The target is a DUF6848 domain-containing protein, possibly just one domain of it.

Target sequence: MSEVKTQAAKETNKEGLAESYKAKYGKVYRVVVTLEPDDSTSIQNEYFFKKPPVASYDRYIKTTAQSASKALKTFVLDNVVEEQYSKLSDDLEEYPALAISLGEKLLAMLGLSKDVNLRQL

Starting binder, an 88-residue minibinder: NDDDDEEEAIRLILMALRLLILYRENNGKVVFEDEDDDGKKKEKVATRESIEKFYKKTLKKAEKVGLKDIIANFKESFRQLFAQAFNQ

Co-folded model of the target and the binder:
Amino acid sequence: MSEVKTQAAKETNKEGLAESYKAKYGKVYRVVVTLEPDDSTSIQNEYFFKKPPVASYDRYIKTTAQSASKALKTFVLDNVVEEQYSKLSDDLEEYPALAISLGEKLLAMLGLSKDVNLRQL
Amino acid sequence: NDDDDEEEAIRLILMALRLLILYRENNGKVVFEDEDDDGKKKEKVATRESIEKFYKKTLKKAEKVGLKDIIANFKESFRQLFAQAFNQ
Repeated sequence: MSEVKTQAAKETNKEGLAESYKAKYGKVYRVVVTLEPDDSTSIQNEYFFKKPPVASYDRYIKTTAQSASKALKTFVLDNVVEEQYSKLSDDLEEYPALAISLGEKLLAMLGLSKDVNLRQL
Repeated sequence: NDDDDEEEAIRLILMALRLLILYRENNGKVVFEDEDDDGKKKEKVATRESIEKFYKKTLKKAEKVGLKDIIANFKESFRQLFAQAFNQ
């Protein structure tokens, strides 16, 4: 009884949050990543992104030749919903690999990464 | 003016740049998926020639769609990454 209520409340909050962001930003992209604060702990964080404008893609294109990871970090910070900017900035400082994992997931969700079928021979 | 055409051109631009990054990181041992003239997707071995052909095709598509602001940065970043990959 109470577990069902708790789970329904969580689902309602998640749906309400996503609908709130859609109302404010239009199309949004929900990305979930697994973070490992230590060797024995896994947590999941949820981030919402706005549709990137051409200017954000242009900045990524301009900077990726110098550092792929810095370009991805900038790209995710450019496009995260305003409400999550501080959280994402803090998480990127704490989890340096997050820029690559989150950035590549975002590019894949935007249809921009999985068309590149790159493999080592 | 089609949003799908714009998104596709941006995707190909990002792929061209990432292809050069991965080429360098993997000592040239990279394959990539490209579309042949008949519209079928096929794997190609990454070489100087195949990467240049992919770049030229991508640039033509970006120009057709009208991505003027991005094209200058694409050309410059491609030149930098190409030089890094091939010591040019």

All structures and binding outcomes described here were predicted computationally, not measured.

## Mutant 1: S77I

The starting binder was the first template, the best design so far against which each mutant was compared. Its S77, in helix 3, hydrogen-bonded to the backbone of target I61 and K62. Changing it to isoleucine was expected to reduce affinity.

I77 packed against the same residues, and binder Q80 lost contact with target A65. Isoleucine has no hydroxyl, so the likely cost was giving up the hydrogen bonding.

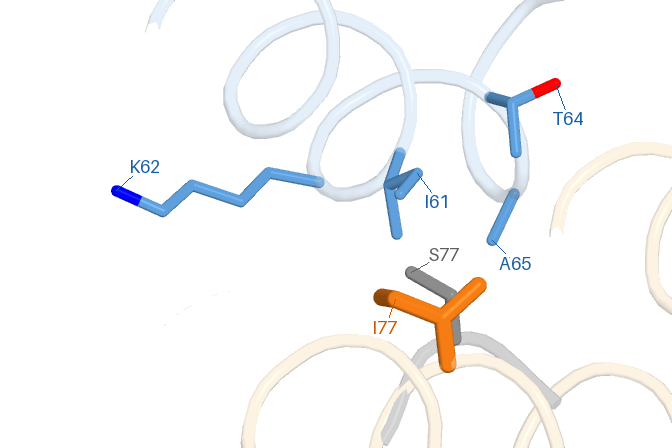
S77I beside target I61, K62, T64 and A65, with the old side chain in gray, the new one in orange and target residues in blue. Dashes in these pictures mark polar contacts in a single prediction; a bond that most other predictions lack is treated as absent in the text.

## Mutant 2: I13L

Binder I13, in helix 1, rested against target I61. With leucine there, predicted binding was essentially unchanged, and the template stayed.

L13 made no consistent contact with the target. The packing of I13 therefore seemed to contribute little.

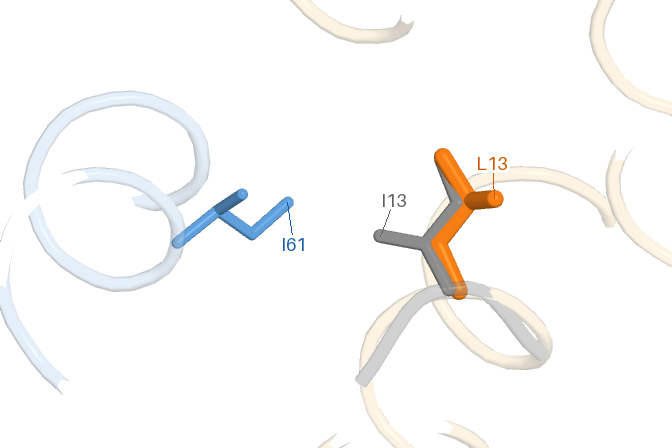
I13L beside target I61.

## Mutant 3: L14Q and E43D

Binder L14, in helix 1, packed against target Y60, I61 and L112, while E43, in strand 2, formed a salt bridge with target R119. The double mutant was predicted to bind much worse.

Q14 touched target Y57 and L112, and the shorter D43 lost its salt bridge. Placing a polar amide among hydrophobic side chains was probably costly, although either mutation could have contributed.

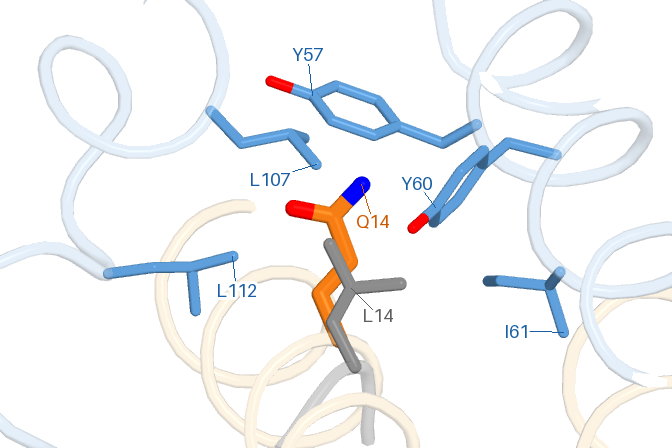
L14Q among target Y57, Y60, I61, L107 and L112.

## Mutant 4: L14F and D69T

This mutant changed binder L14, which lay against target Y60, I61 and L112, along with D69 in helix 3, which grazed target D58. The pair was expected to enhance affinity and became the template.

F14 kept the leucine's partners and added target Y57 and L107, while T69 remained peripheral. Binder M15, R18 and L19 gained contacts with target D115, S113 and V116, respectively. The larger ring plausibly filled the hydrophobic patch better, but removing a negative charge near target D58 may also have helped.

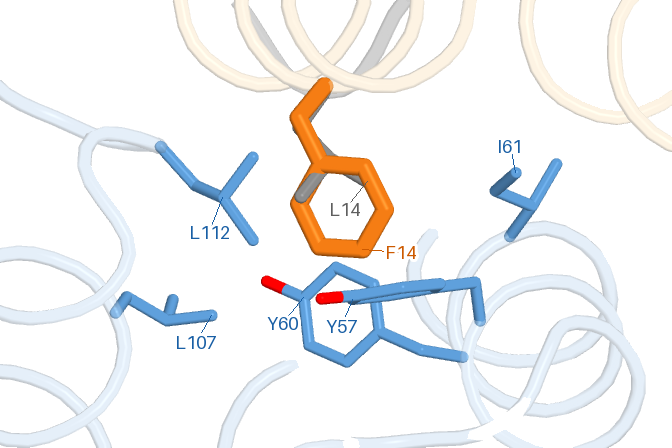
L14F among target Y57, Y60, I61, L107 and L112.

## Mutant 5: F14L, K29T and S77Y

Binder F14 covered the hydrophobic patch, the loop residue K29 shared a backbone hydrogen bond with target R119, and S77 bonded to the backbone of target I61 and K62. Mutating them together was expected to reduce affinity sharply.

L14 reached only target Y57 and Y60, T29 lay against target L121, and Y77 packed on target T64 and A65. Binder I13, F32 and I70 also lost contacts. Both packing and hydrogen bonding suffered, so no single mutation could be blamed.

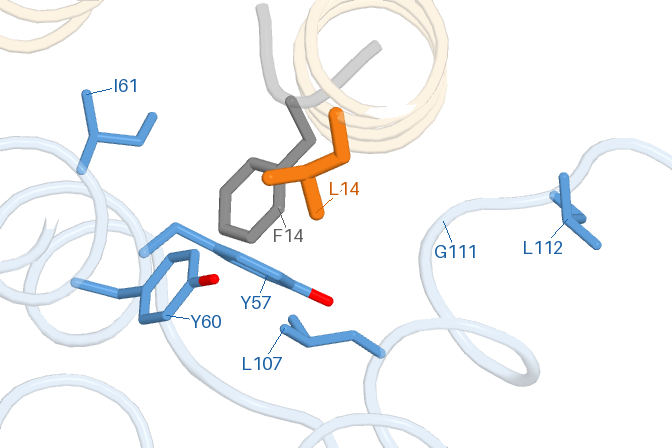
F14L among target Y57, Y60, I61, L107, G111 and L112.

## Mutant 6: M15H and L17W

In binder helix 1, M15 touched target D115 and V116, and L17 touched target I61. Predicted binding was far worse with these mutations.

The mutant could not be placed reliably on the target, leaving no contacts to interpret. Tryptophan may have been too bulky, or histidine a poor substitute for the flexible, nonpolar methionine.

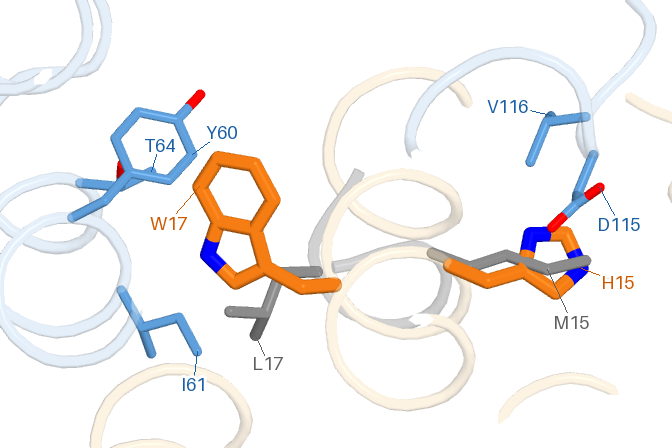
M15H and L17W with target Y60, I61, T64, D115 and V116.

## Mutant 7: R11K and N73R

Binder R11, in helix 1, lay against target G111 and L112 and formed a salt bridge with target D115. N73, in helix 3, hydrogen-bonded to target D58 and packed against K62. A large reduction in affinity was expected for this pair.

K11 kept only the L112 contact. R73 formed a salt bridge with D58 but brought its positive charge close to K62. Binder K29 and S77 also lost hydrogen bonds to target R119 and K62, respectively. The long arginine may have disturbed its neighbors, though its effect could not be separated from that of R11K.

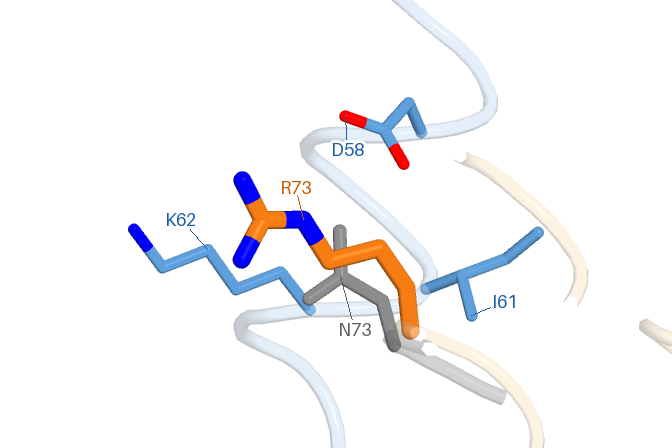
N73R beside target D58, I61 and K62.

## Mutant 8: F74R

Binder F74, in helix 3, only brushed target I61. The arginine mutant was predicted to bind much worse.

No dependable binding arrangement emerged, and such a marginal contact did not explain the loss. F74 may support the binder's own hydrophobic core, where a charge would be poorly tolerated.

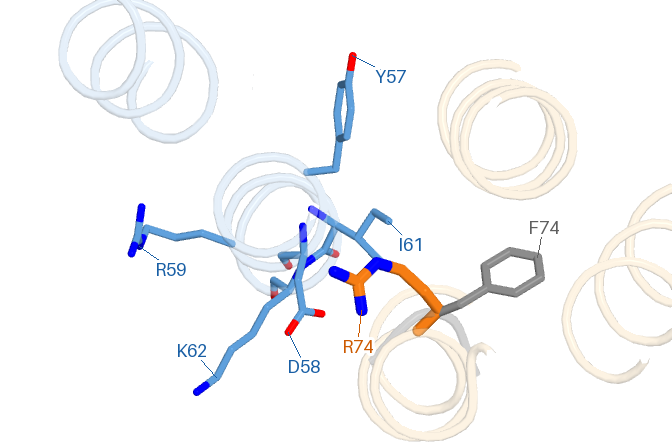
F74R laid onto the template's pose, near target Y57, D58, R59, I61 and K62.

## Mutant 9: D3E, T58V and Q80I

Binder D3 in helix 1 and T58 in helix 2 had no persistent target contacts, while Q80 in helix 3 packed against target A65. These mutations left expected affinity about the same and were not kept.

E3 and V58 made no steady contacts either. I80 still touched A65, and binder Q84 lost its hydrogen bond to that residue's backbone. This edge of the interface appeared tolerant.

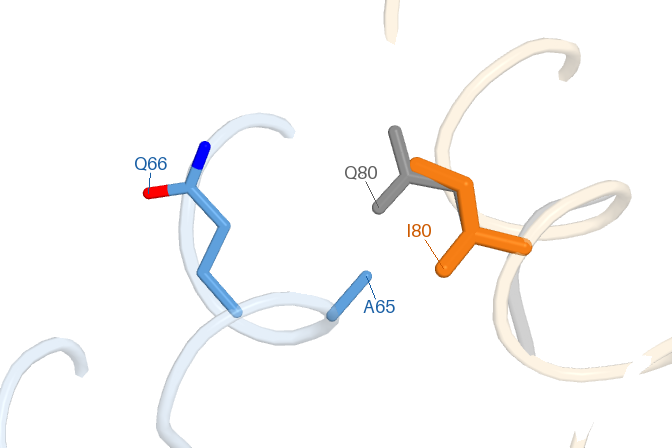
Q80I beside target A65 and Q66.

## Mutant 10: N26A, E33D and S77Q

Binder N26, in helix 1, packed against target L118. E33, in strand 1, shared a backbone hydrogen bond with target D115 despite their like charges, and S77 bonded to the backbone of target I61 and K62. The triple mutant was predicted to bind far worse.

A26 scarcely reached L118, and D33 lost the backbone bond while keeping the repulsion. Q77 hydrogen-bonded to the backbone of target K62, T64 and A65, which did not rescue the combination. Position 77 may need small size as well as polarity, but the other mutations could also account for the loss.

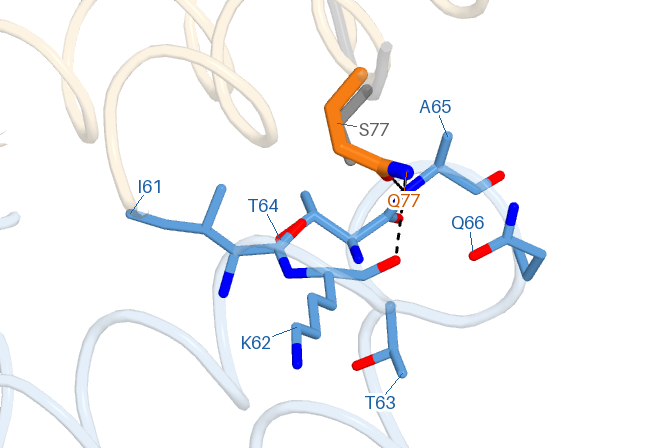
S77Q beside target residues I61 through Q66.

## Mutant 11: R11A, R18I and N73D

Binder R11 and R18, both in helix 1, formed salt bridges with target D115 and E104, respectively, and N73 hydrogen-bonded to target D58. Predicted binding barely changed, and the template was retained.

A11 only skimmed target G111 and L112, I18 kept the arginine's packing on target S113, and D73 placed a like charge near D58 while still touching target K62. The contacts did not explain this tolerance. Exposed salt bridges often contribute little because water competes for the charges, which may have applied here.

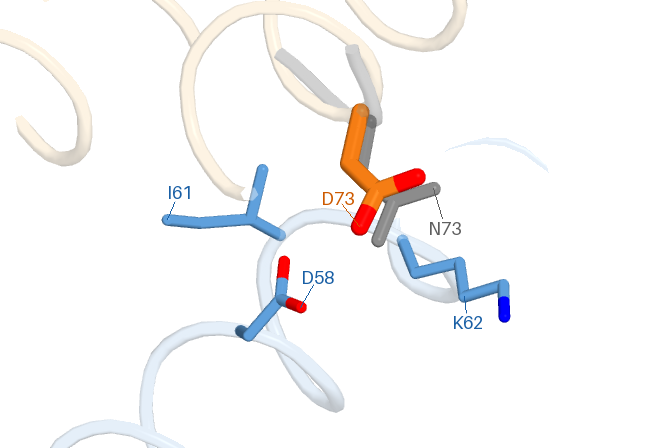
N73D beside target D58, I61 and K62.

## Mutant 12: L22I and L81W

Binder L22, in helix 1, packed against target V116, and L81, in helix 3, against target A65. Replacing both was expected to reduce affinity greatly.

I22 touched target L118 instead, and W81 hydrogen-bonded to the backbone of target T64. Binder R11 lost its salt bridge, while S77 and Q84 lost bonds to the backbone of target K62 and A65. These scattered losses suggested that the altered side-chain shapes shifted the binder's seating.

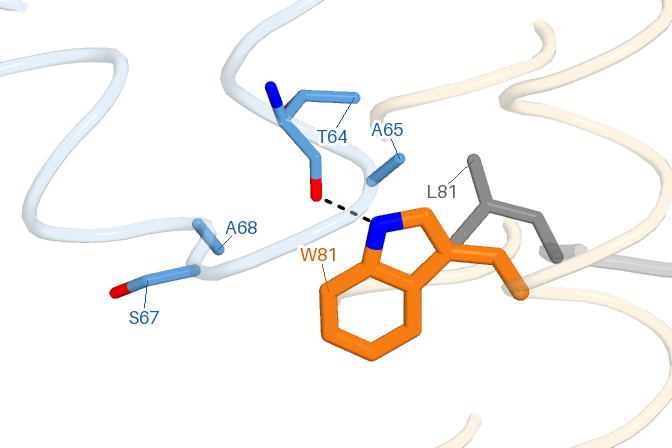
L81W beside target T64, A65, S67 and A68.

## Mutant 13: I21R

Binder I21, in helix 1, made only glancing contact with target T64. The arginine mutant was predicted to bind better and became the template.

R21 packed against target A68 and formed a salt bridge with target E104. As the only mutation, it could be credited with the gain. Its long, charge-tipped side chain probably reached partners that isoleucine could not.

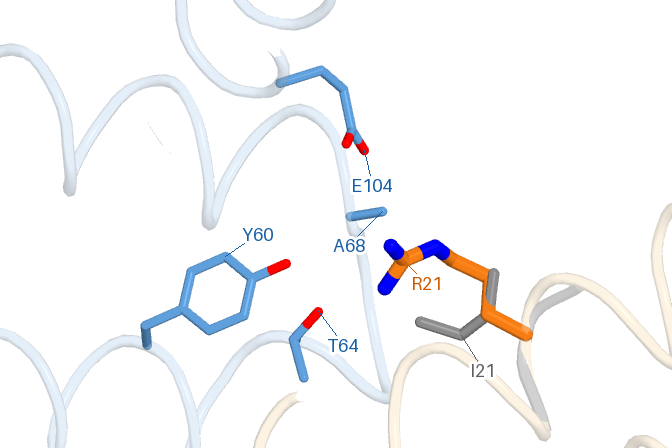
I21R with target Y60, T64, A68 and E104.

## Mutant 14: E7Y, E33N and Q80Y

Binder E7, in helix 1, formed a salt bridge with target K51. E33 bonded to the backbone of target D115 with their negative charges close together, and Q80 touched target A65. This combination was expected to enhance affinity and was carried forward.

Y7 hydrogen-bonded to the backbone of target L110 and packed against L112. N33 kept the backbone bond and replaced repulsion with hydrogen bonding to D115, which also gained a salt bridge from binder K41. Y80 spread over target A65 and Q66. Any of these could have helped, and together they apparently outweighed losses that included binder R21's salt bridge and Q84's hydrogen bond.

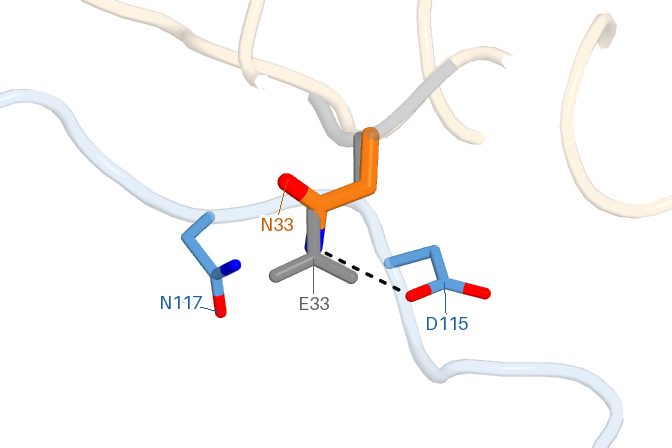
E33N beside target D115 and N117.

## Mutant 15: L17Y, L19H and N73Q

Binder L17 and L19, in helix 1, packed against target I61 and V116, respectively, while N73 bonded to target D58. The mutant was predicted to bind much worse.

Its position on the target was too uncertain to assign contacts. As in mutant 6, an aromatic residue had replaced L17, hinting at limited room there, but both mutants carried other changes.

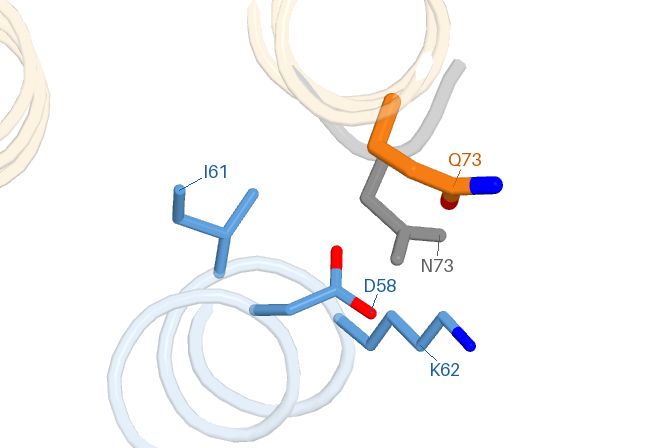
N73Q beside target D58, I61 and K62.

## Mutant 16: V45M

Binder V45, in strand 2, lay just within reach of target R119. Methionine made no appreciable difference to expected affinity and was not adopted.

M45 packed against R119, and binder R21 exchanged a hydrogen bond with target T64 for the E104 salt bridge. Extra packing against a flexible surface arginine seemed to offer little.

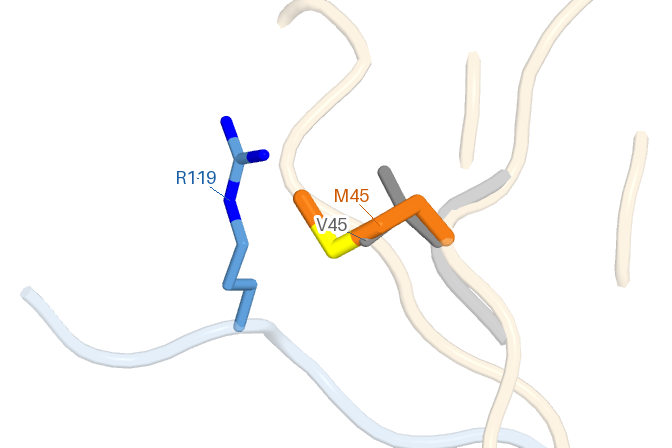
V45M beside target R119.

## Mutant 17: S77I

In the current template, binder S77 still hydrogen-bonded to the backbone of target I61 and K62. Isoleucine here was expected to reduce affinity substantially.

I77 packed against target I61 and A65, and binder Y80 lost contact with target Q66. With mutant 1, this suggested that a small hydrogen-bond donor suits the site better than a branched hydrocarbon, which may also push the neighboring turn of the binder's helix away.

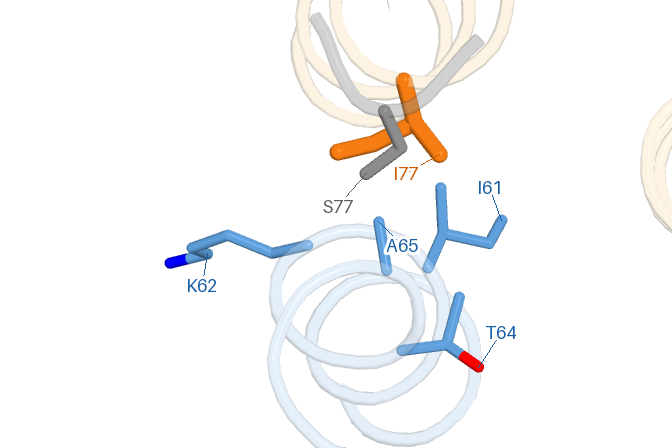
S77I beside target I61, K62, T64 and A65.

## Mutant 18: T69H

Binder T69 sat at the rim, hardly touching target D58. The histidine mutant was predicted to bind about equally well, so threonine stayed.

H69 was just as peripheral. This indifference hinted that L14F drove the gain in mutant 4, although it did not test removal of the original negative charge.

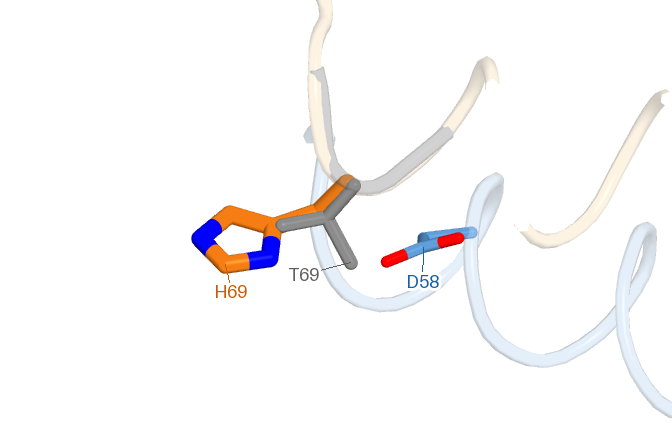
T69H beside target D58.

## Mutant 19: F14Q

Binder F14 packed against target Y57, Y60, I61, L107 and L112. With glutamine in its place, predicted binding was far worse.

Q14 retained only Y57 and L107. Binder Y7 moved from target L110 and L112 toward K51 and Y57, and binder R11 lost its salt bridge. This single mutation supported the view that a large hydrophobic side chain at position 14 anchors helix 1.

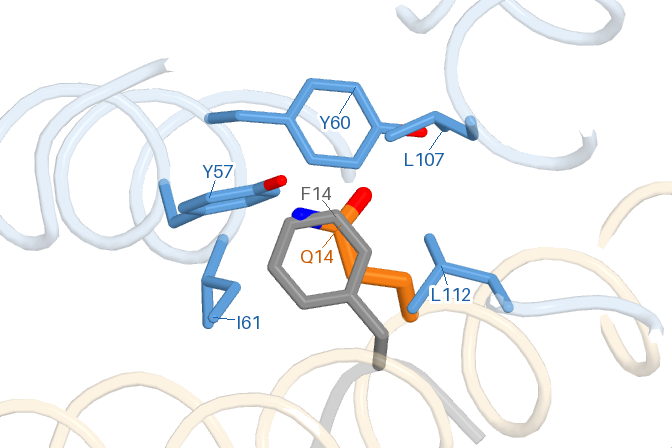
F14Q among target Y57, Y60, I61, L107 and L112.

## The final design

Mutant 14 was the best design overall, carrying E7Y, L14F, I21R, E33N, D69T and Q80Y. Its interface was modelled with confidence, and it was predicted to bind far better than the starting binder.

Final sequence: NDDDDEYEAIRLIFMALRLLRLYRENNGKVVFNDEDDDGKKKEKVATRESIEKFYKKTLKKAEKVGLKTIIANFKESFRYLFAQAFNQ

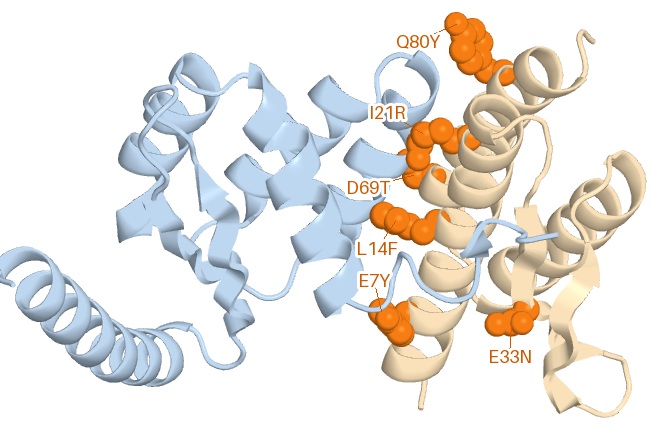
The final complex, with the target in pale blue, the binder in pale orange and side chains that differ from the start as orange spheres.

## What the predictions favor

The predictions favor a large hydrophobic residue at binder position 14, with phenylalanine covering target Y57, Y60, I61, L107 and L112. They also favor serine at binder 77, bonding to the backbone of target I61 and K62, and arginine at binder 21, within reach of target T64, A68 and E104.

Binder residues 29 to 33 pair through their backbone with target D115 to R119, where a neutral hydrogen-bonding side chain at binder 33 appears preferable to an acid. Tyrosines at binder 7 and 80 extend the packing, though their support comes only from the same combined mutant.

The predictions argue against glutamine at binder 14, larger residues at 77 and arginine at 74. With less certainty, they discourage bulky aromatics at 17 and tryptophan at 81. Binder positions 13, 45 and 69 tolerated the changes tried, and the salt bridges from 11 and 18 appeared dispensable in one combination.